# Design review: a nanobody against Pseudomonas immunity protein 50

The nanobody covered a face of β-strands and adjoining loops on immunity protein 50 of a Pseudomonas polymorphic toxin system. This surface mixed small polar residues with acidic patches, arginines and an exposed tryptophan.

Target sequence: MKHWNDLDGTIFFNKLFKQPVEIGKAYIHSLRIENDNNDLGIGFDIPEFPECLPEKWKDKGYNACRIGLTCSEISDLKIINLPIREVFLITIKQENEYFFLAAKSKNASIEFKTRWLSLSGPSVYMNCPGPEDYDWSDEI

Starting nanobody: QVQLQESGGGLVQAGGSLRLSCAVSGIIVIYTQNYWYRQAPGKQRELVAIINQDGKTQYADSAKGRFTISRDNTKNTVYLQMDNLKPEDTAVYYCNAKLFYLSYWGQGTQVTVSS

Here is the predicted structure of the unmutated complex.
Amino acid sequence: MKHWNDLDGTIFFNKLFKQPVEIGKAYIHSLRIENDNNDLGIGFDIPEFPECLPEKWKDKGYNACRIGLTCSEISDLKIINLPIREVFLITIKQENEYFFLAAKSKNASIEFKTRWLSLSGPSVYMNCPGPEDYDWSDEI
Amino acid sequence: QVQLQESGGGLVQAGGSLRLSCAVSGIIVIYTQNYWYRQAPGKQRELVAIINQDGKTQYADSAKGRFTISRDNTKNTVYLQMDNLKPEDTAVYYCNAKLFYLSYWGQGTQVTVSS
Repeated sequence: MKHWNDLDGTIFFNKLFKQPVEIGKAYIHSLRIENDNNDLGIGFDIPEFPECLPEKWKDKGYNACRIGLTCSEISDLKIINLPIREVFLITIKQENEYFFLAAKSKNASIEFKTRWLSLSGPSVYMNCPGPEDYDWSDEI
Repeated sequence: QVQLQESGGGLVQAGGSLRLSCAVSGIIVIYTQNYWYRQAPGKQRELVAIINQDGKTQYADSAKGRFTISRDNTKNTVYLQMDNLKPEDTAVYYCNAKLFYLSYWGQGTQVTVSS
């Protein structure tokens, strides 16, 4: 898959950007694992910021965009060296009825297989940089 | 505070129908991804149906052609219409709503299908 826009659940995401947004860099801020139902949620920032803001977001000083992935019927989950404050490169491959997600950073990784995959959000907020913050230009 | 409440479960003869409801408060369902899961005694919890924010639906193989997930945005309620019920559909049914990466659960409703 090439673009976030290719996922299910993108009706609001598609209204915010003039062009399709490529799947790539992400800062992962949260991870949810539900063992009872083999479910996984990922919350992350993307480097792109909406070009077509709804009125309620205009002139608020917002400078960061968050989206989520909801993944159902997951298997083969591998997590290495989390938590971490690094930029990940996300790839999503579709094979038959399954998706294979890999998120890899310089020092960390998340990998799993999922049958169902949907985009959630987007949302915007005001990010205030700290002394040890990641940089979108950081080597992966 | 987000709350999900299932209703509409009960005892039904094989071949019959039931409609489950999931009343949602504290979030607006059109912004969520909505799910029905079920769990039978001695089995793992399994996904039954999905409805996304754009109204697209997905079904487990066991549910295709018999079950329909839908949403009433004015009542903030998610439904599961279950037709041609079989004894193997006997389970506790749970509604679930996801917003971003967060997940909210109802307490479950029992469905029992007698032969």

Numbering runs sequentially along each chain, with no antibody scheme. The binder's CDR1 reached target Phe12 and Thr70, CDR2 met the Gly9 region and Trp116, and CDR3 lay across Arg32, Asp39 and the stretch from Ser120 to Ser123. Below, mutated residues are always the binder's, and their contact partners are the target's.

All structures were predicted, and each outcome came from comparing computed interfaces, not from measurement.

## Variant 1

Ile30→Ser replaced a residue that grazed Phe12, and Phe100→Leu removed a ring lying along Ser120 to Ser123. Computed binding went up, making this the running best. Ser30 had no steady partner, while Leu100 met Ile67 and kept the backbone hydrogen bond to Ser120. New hydrogen bonds from binder Gln33, Tyr37 and Asp54 may explain the gain, which could not be assigned to either mutation.

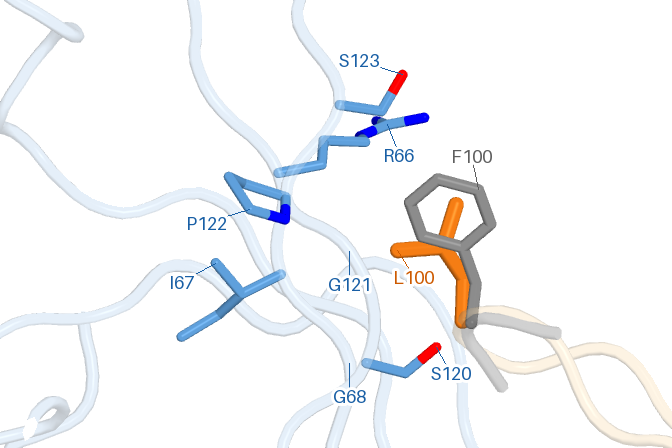
Phe100→Leu near Ile67 and Ser120, with the old side chain gray, the new one orange and target residues blue. Each close-up shows one of several predicted models, with close polar atoms joined by dashes; the text follows the consensus of the predictions, so the two can differ.

## Variant 2

Ile50→Asp changed a residue resting on Trp116, and Ser103→Asn one that touched Arg32 and hydrogen-bonded to Glu34. Computed binding went down sharply. Asn103 kept both contacts, but Asp50 left Trp116, and binder Asp61 lost its salt bridge to Arg115. A carboxylate was probably a poor substitute for a hydrophobic group beside the indole.

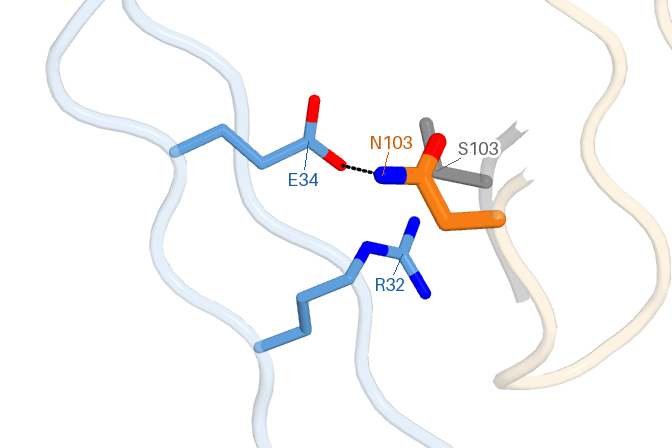
Ser103→Asn beside target Arg32 and Glu34.

## Variant 3

Gln58→Lys altered another neighbour of Trp116, while Tyr101→Arg replaced a ring set against His29, Ser30 and Gly43. The pair lowered computed binding. Lys58 stayed on Trp116 and added a salt bridge to Asp8. Arg101 lost His29 and Gly43 and sat near Arg66, where repulsion may have outweighed the new bridge.

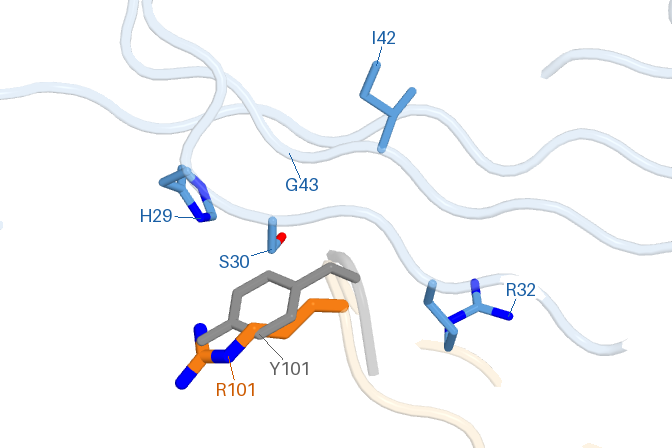
Tyr101→Arg among target His29, Ser30, Arg32 and Gly43.

## Variant 4

Gln33→Lys changed a hydrogen-bond partner of Thr70, Ser118 and the Leu119 backbone, and Tyr101→Val took the ring from His29, Ser30 and Gly43. Computed binding fell. Lys33 traded the Thr70 and Ser118 bonds for one to Ser120, and Val101 touched Ile42 while keeping the backbone bond to Arg32. Either the rearranged bonds or valine's shorter reach could have been responsible.

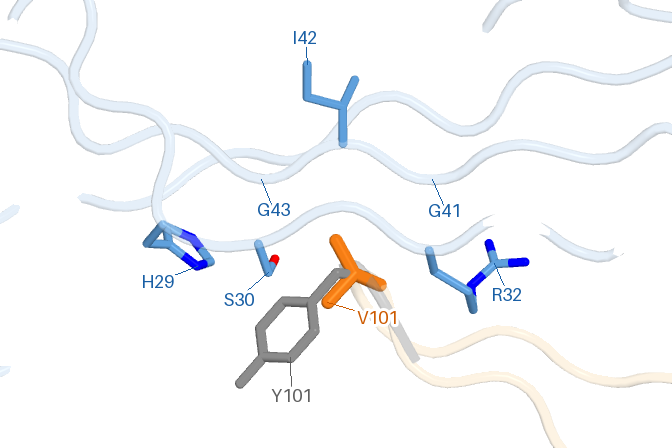
Tyr101→Val with target His29, Ser30, Ile42 and Gly43.

## Variant 5

Asn52→Thr altered a residue loosely adjoining Asp8, Gly9 and Ser118, and Leu100→Phe restored the ring where leucine met Ile67. Computed binding went down. Phe100 added contacts with Ser120, Gly121 and Ser123, but Thr52 found no lasting partner. Binder Gln33 and Tyr35 also lost interactions with Thr70, a possible source of the decline.

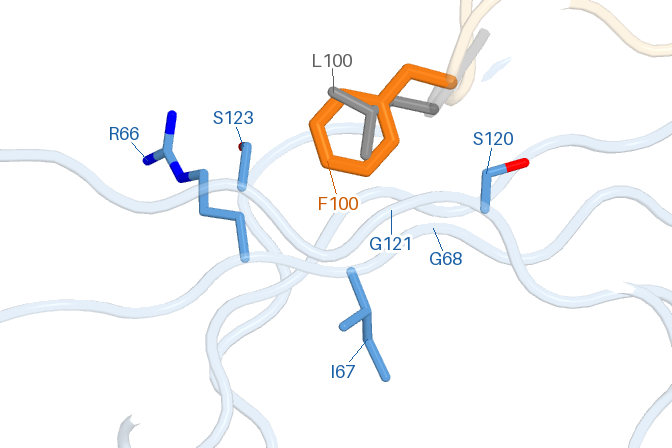
Leu100→Phe near target Ile67, Ser120, Gly121 and Ser123.

## Variant 6

Asp54→Met removed a carboxylate hydrogen-bonded to the backbone of Gly9, Thr10 and Ile11, and Leu100→Ile reshaped the side chain on Ile67. Computed binding dropped steeply, and the nanobody could not be placed reliably. Methionine cannot reproduce aspartate's hold on backbone amides, a plausible cause, although isoleucine may have contributed.

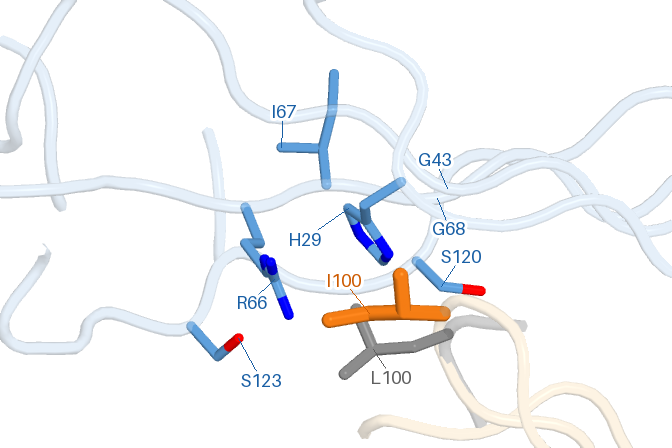
Leu100→Ile with target Arg66, Ile67 and Ser120.

## Variant 7

Leu99→Ile, at a marginal contact with Ser120, accompanied Leu100→Phe beside Ile67. Computed binding was essentially unchanged, and neither mutation was kept. Ile99 remained peripheral, while Phe100 spread along Ser120 to Ser123 without evident benefit. This suggested that Thr52 had been the liability in variant 5.

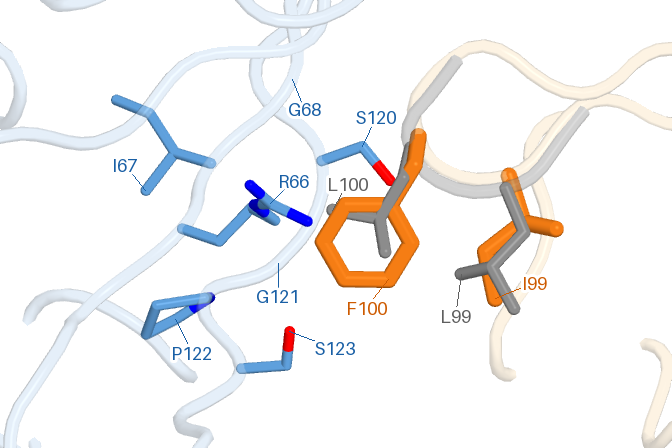
Leu100→Phe and Leu99→Ile near target Ile67 and Ser120 to Ser123.

## Variant 8

Ile50→Met changed the contact with Trp116, and Asp54→Gly deleted the side chain holding the Gly9 to Ile11 backbone. A large fall in computed binding followed. Met50 only brushed Ser118, Gly54 only brushed Ile11, and binder Gln53 lost its bond to Gly9. CDR2 had apparently loosened at two points.

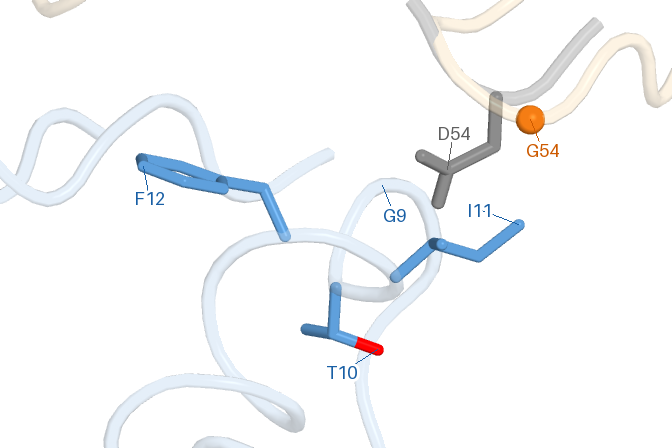
Asp54→Gly beside target Gly9, Thr10, Ile11 and Phe12.

## Variant 9

Tyr35→Trp replaced a hydrogen-bond partner of Thr70, and Ile50→Leu shifted the branch of the side chain on Trp116. Computed binding declined. Trp35 lay against Ser72 without the Thr70 bond, and Leu50 made no consistent contact. The bulkier ring may have disturbed the local fit.

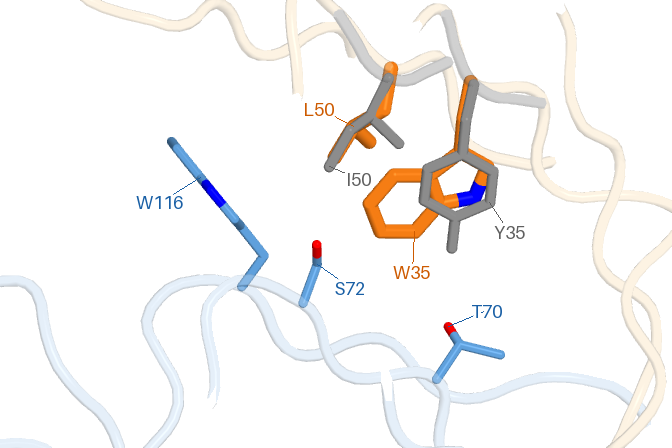
Tyr35→Trp and Ile50→Leu with target Thr70, Ser72 and Trp116.

## Variant 10

Asp54→Lys reversed the charge facing the Gly9 to Ile11 backbone, while Tyr101→Glu replaced the ring on His29, Ser30 and Gly43. Computed binding went far down, leaving no trustworthy arrangement to inspect. Lysine cannot accept hydrogen bonds from backbone amides through its charged tip, which made position 54 the likelier cause.

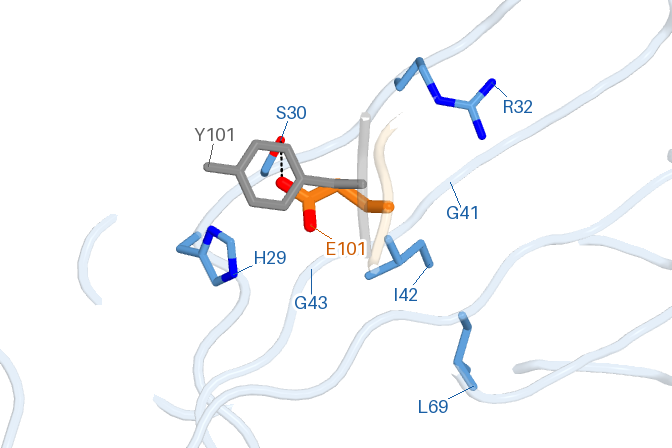
Tyr101→Glu among target His29, Ser30, Arg32 and Gly41 to Gly43.

## Variant 11

Ile50→Leu, on Trp116, was paired with Leu100→Ser, on Ile67. Computed binding held about level, so the running best stayed. Leu50 reached Trp116 this time, pointing toward Trp35 as the trouble in variant 9. Ser100 scarcely engaged Thr70 and Ser120, suggesting that this position did not require bulk.

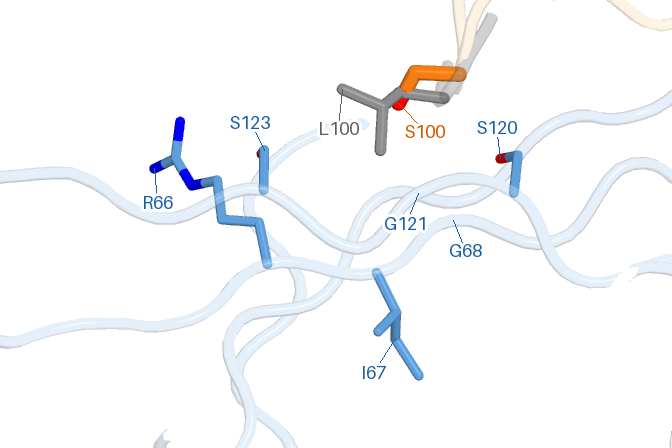
Leu100→Ser near target Ile67 and Ser120.

## Variant 12

Leu100→Phe, beside Ile67, was combined with Tyr101→Glu, against His29, Ser30 and Gly43. Computed binding rose, and both mutations entered the running best. Phe100 covered Arg66, Ile67 and Gly121 to Ser123. Glu101 hydrogen-bonded to Ser30, lay along Gly41 to Gly43 and kept the backbone bond to Arg32. An acid plausibly suited the neighbourhood of Arg32 and Arg66, though no salt bridge appeared and its effect was not isolated.

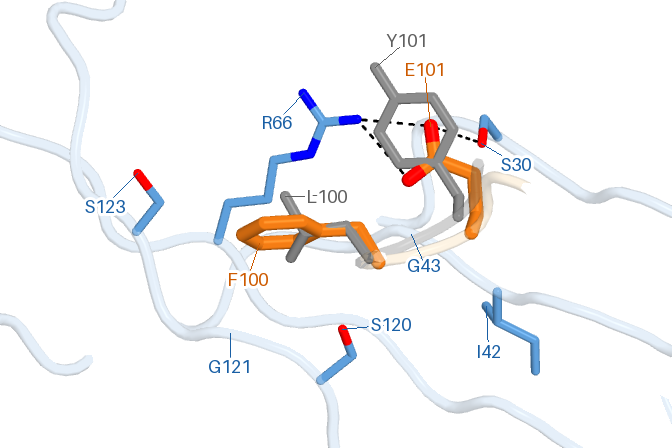
Leu100→Phe and Tyr101→Glu with target Ser30, Gly43, Arg66 and Ser123.

## Variant 13

Tyr35→Phe removed the hydroxyl bonded to Thr70, and Asp54→Asn neutralized the group bonded to the Gly9 to Ile11 backbone. Computed binding fell heavily. Phe35 merely skimmed Ser72, while Asn54 touched Ile11 but lost the backbone bonds. Even a close analogue seemed unable to replace aspartate.

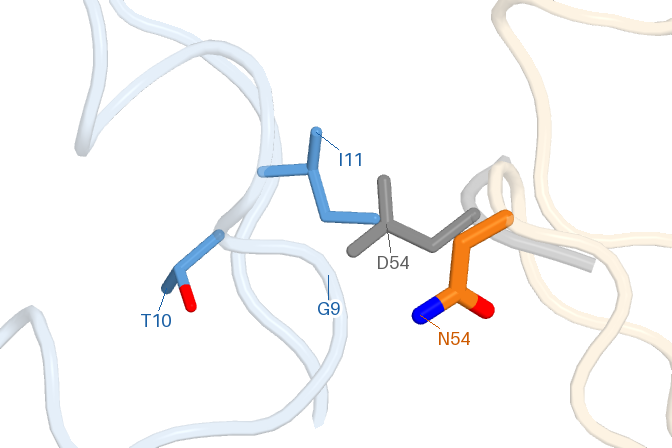
Asp54→Asn beside target Gly9, Thr10 and Ile11.

## Variant 14

Gln33→Gly removed the side chain bonded to Thr70, Ser118 and Leu119, and Phe100→Leu replaced the ring spanning Arg66, Ile67 and Gly121 to Ser123. Computed binding hardly moved, and neither was adopted. Gly33 had no stable contact, and Leu100 retained Ile67 and the backbone bond to Ser120. Gln33's bonds appeared dispensable, though a new bond from binder Gln53 to Gly121 may have compensated.

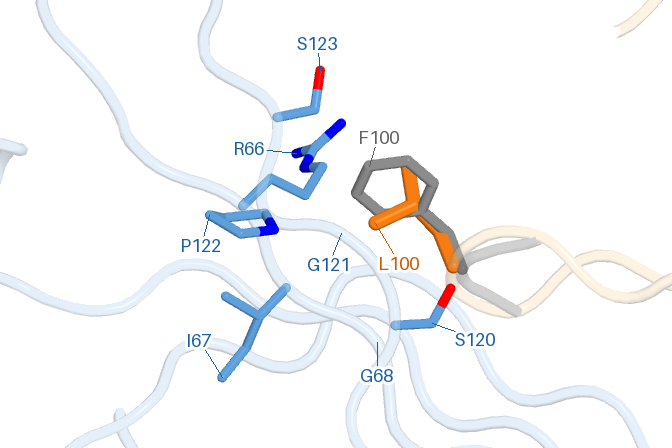
Phe100→Leu with target Arg66, Ile67 and Ser120 to Ser123.

## Variant 15

Lys98→Met removed the charge from a residue that was salt-bridged to Asp39 and touched Arg32 and Thr70. Ser103→Asn changed the partner of Arg32 and Glu34. Together they sent computed binding sharply down. Met98 still touched Asp39 and Thr70 but could not form the bridge, and Asn103 lost the Glu34 bond. The missing charge pair probably mattered, but Asn103 had also featured in variant 2's large drop.

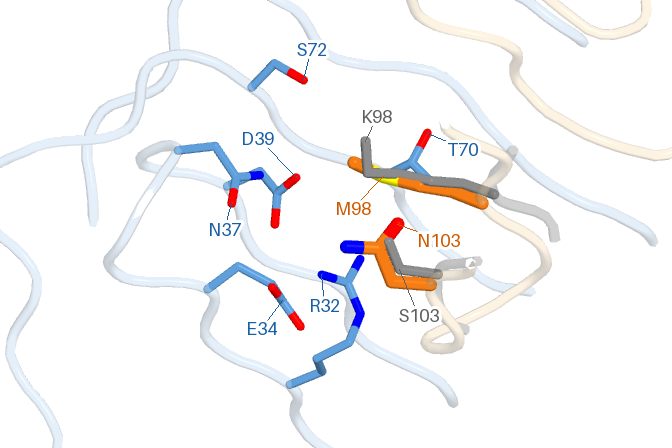
Lys98→Met and Ser103→Asn near target Arg32, Glu34, Asp39 and Thr70.

## Variant 16

Tyr35→His changed the residue bonded to Thr70, and Lys56→Tyr one salt-bridged to Asp8. Computed binding stayed about the same, leaving the running best in place. His35 only grazed Ser72, and Tyr56 had no regular partner, so neither original interaction seemed essential.

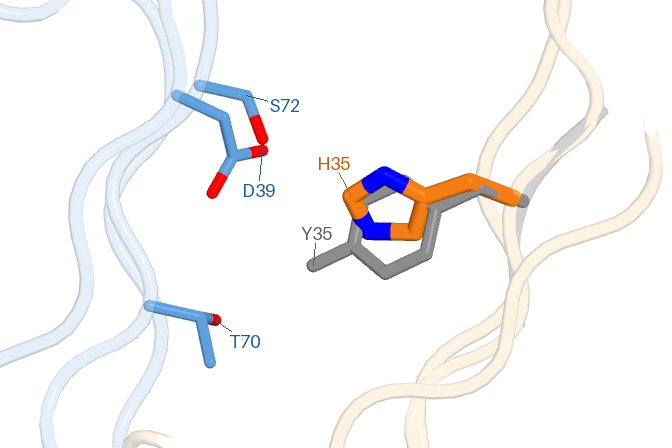
Tyr35→His near target Asp39, Thr70 and Ser72.

## Variant 17

Tyr35→Ile removed the ring bonded to Thr70, while Leu102→Asn altered a faint contact with Arg32. There was little change in computed binding, and neither was retained. Ile35 lightly met Ser72, and Asn102 stayed peripheral. This tolerance at position 35 further implicated Asn54 in variant 13.

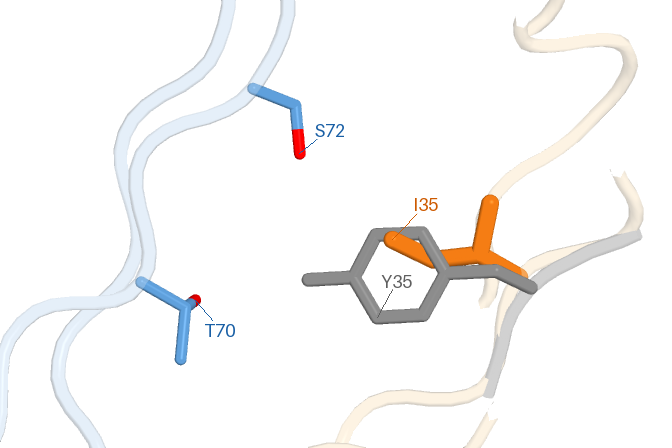
Tyr35→Ile beside target Thr70 and Ser72.

## Variant 18

Asn52→Leu replaced the loose neighbour of Asp8, Gly9 and Ser118, and Gln58→Lys changed a residue on Trp116. Computed binding went up, and both were carried forward. Leu52 settled against Asp8, Lys58 salt-bridged to it while staying on Trp116, and binder Tyr31 and Gln53 gained contact with Phe12. Closer packing and charge pairing may both have helped, which made Arg101 the likelier problem in variant 3.

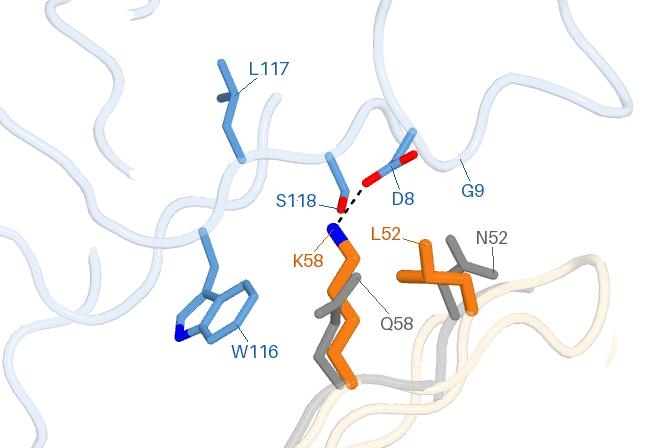
Gln58→Lys and Asn52→Leu with target Asp8, Gly9, Trp116 and Ser118.

## What this target wants from a binder

Variant 18 was the best overall, with a confidently predicted interface and computed binding far above the start. It carried Ile30→Ser, Asn52→Leu, Gln58→Lys and Tyr101→Glu, with position 100 back at phenylalanine.

Final nanobody: QVQLQESGGGLVQAGGSLRLSCAVSGIIVSYTQNYWYRQAPGKQRELVAIILQDGKTKYADSAKGRFTISRDNTKNTVYLQMDNLKPEDTAVYYCNAKLFELSYWGQGTQVTVSS

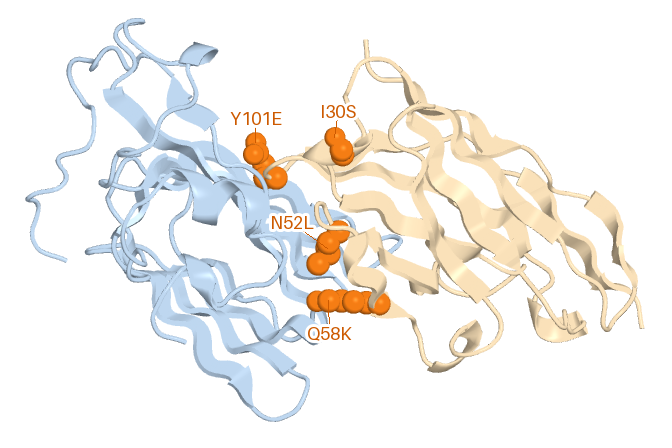
The whole final complex, with the target pale blue, the binder pale orange and side chains that differ from the start as orange spheres.

In CDR2, the predictions favored aspartate at binder position 54, facing target Gly9 to Ile11. Every replacement accompanied a large loss, although each came with a second mutation and the backbone bonds were not evident in the final model. They also favored isoleucine or leucine at 50 against Trp116, and leucine at 52 together with lysine at 58 around Asp8.

In CDR3, they favored lysine at 98 for Asp39, serine at 103 for Glu34, and glutamate at 101 near Ser30, paired with phenylalanine at 100. Binder framework residues Tyr37, Leu47 and Trp105 also contacted the target but were never varied.

Binder positions 33, 35, 56, 99, 100 and 102 tolerated some substitutions. The predictions argued most strongly against replacing Asp54. With less certainty, they disfavored an acid at 50, threonine at 52, tryptophan at 35, arginine at 101, lysine at 33 combined with valine at 101, asparagine at 103 and loss of the positive charge at 98.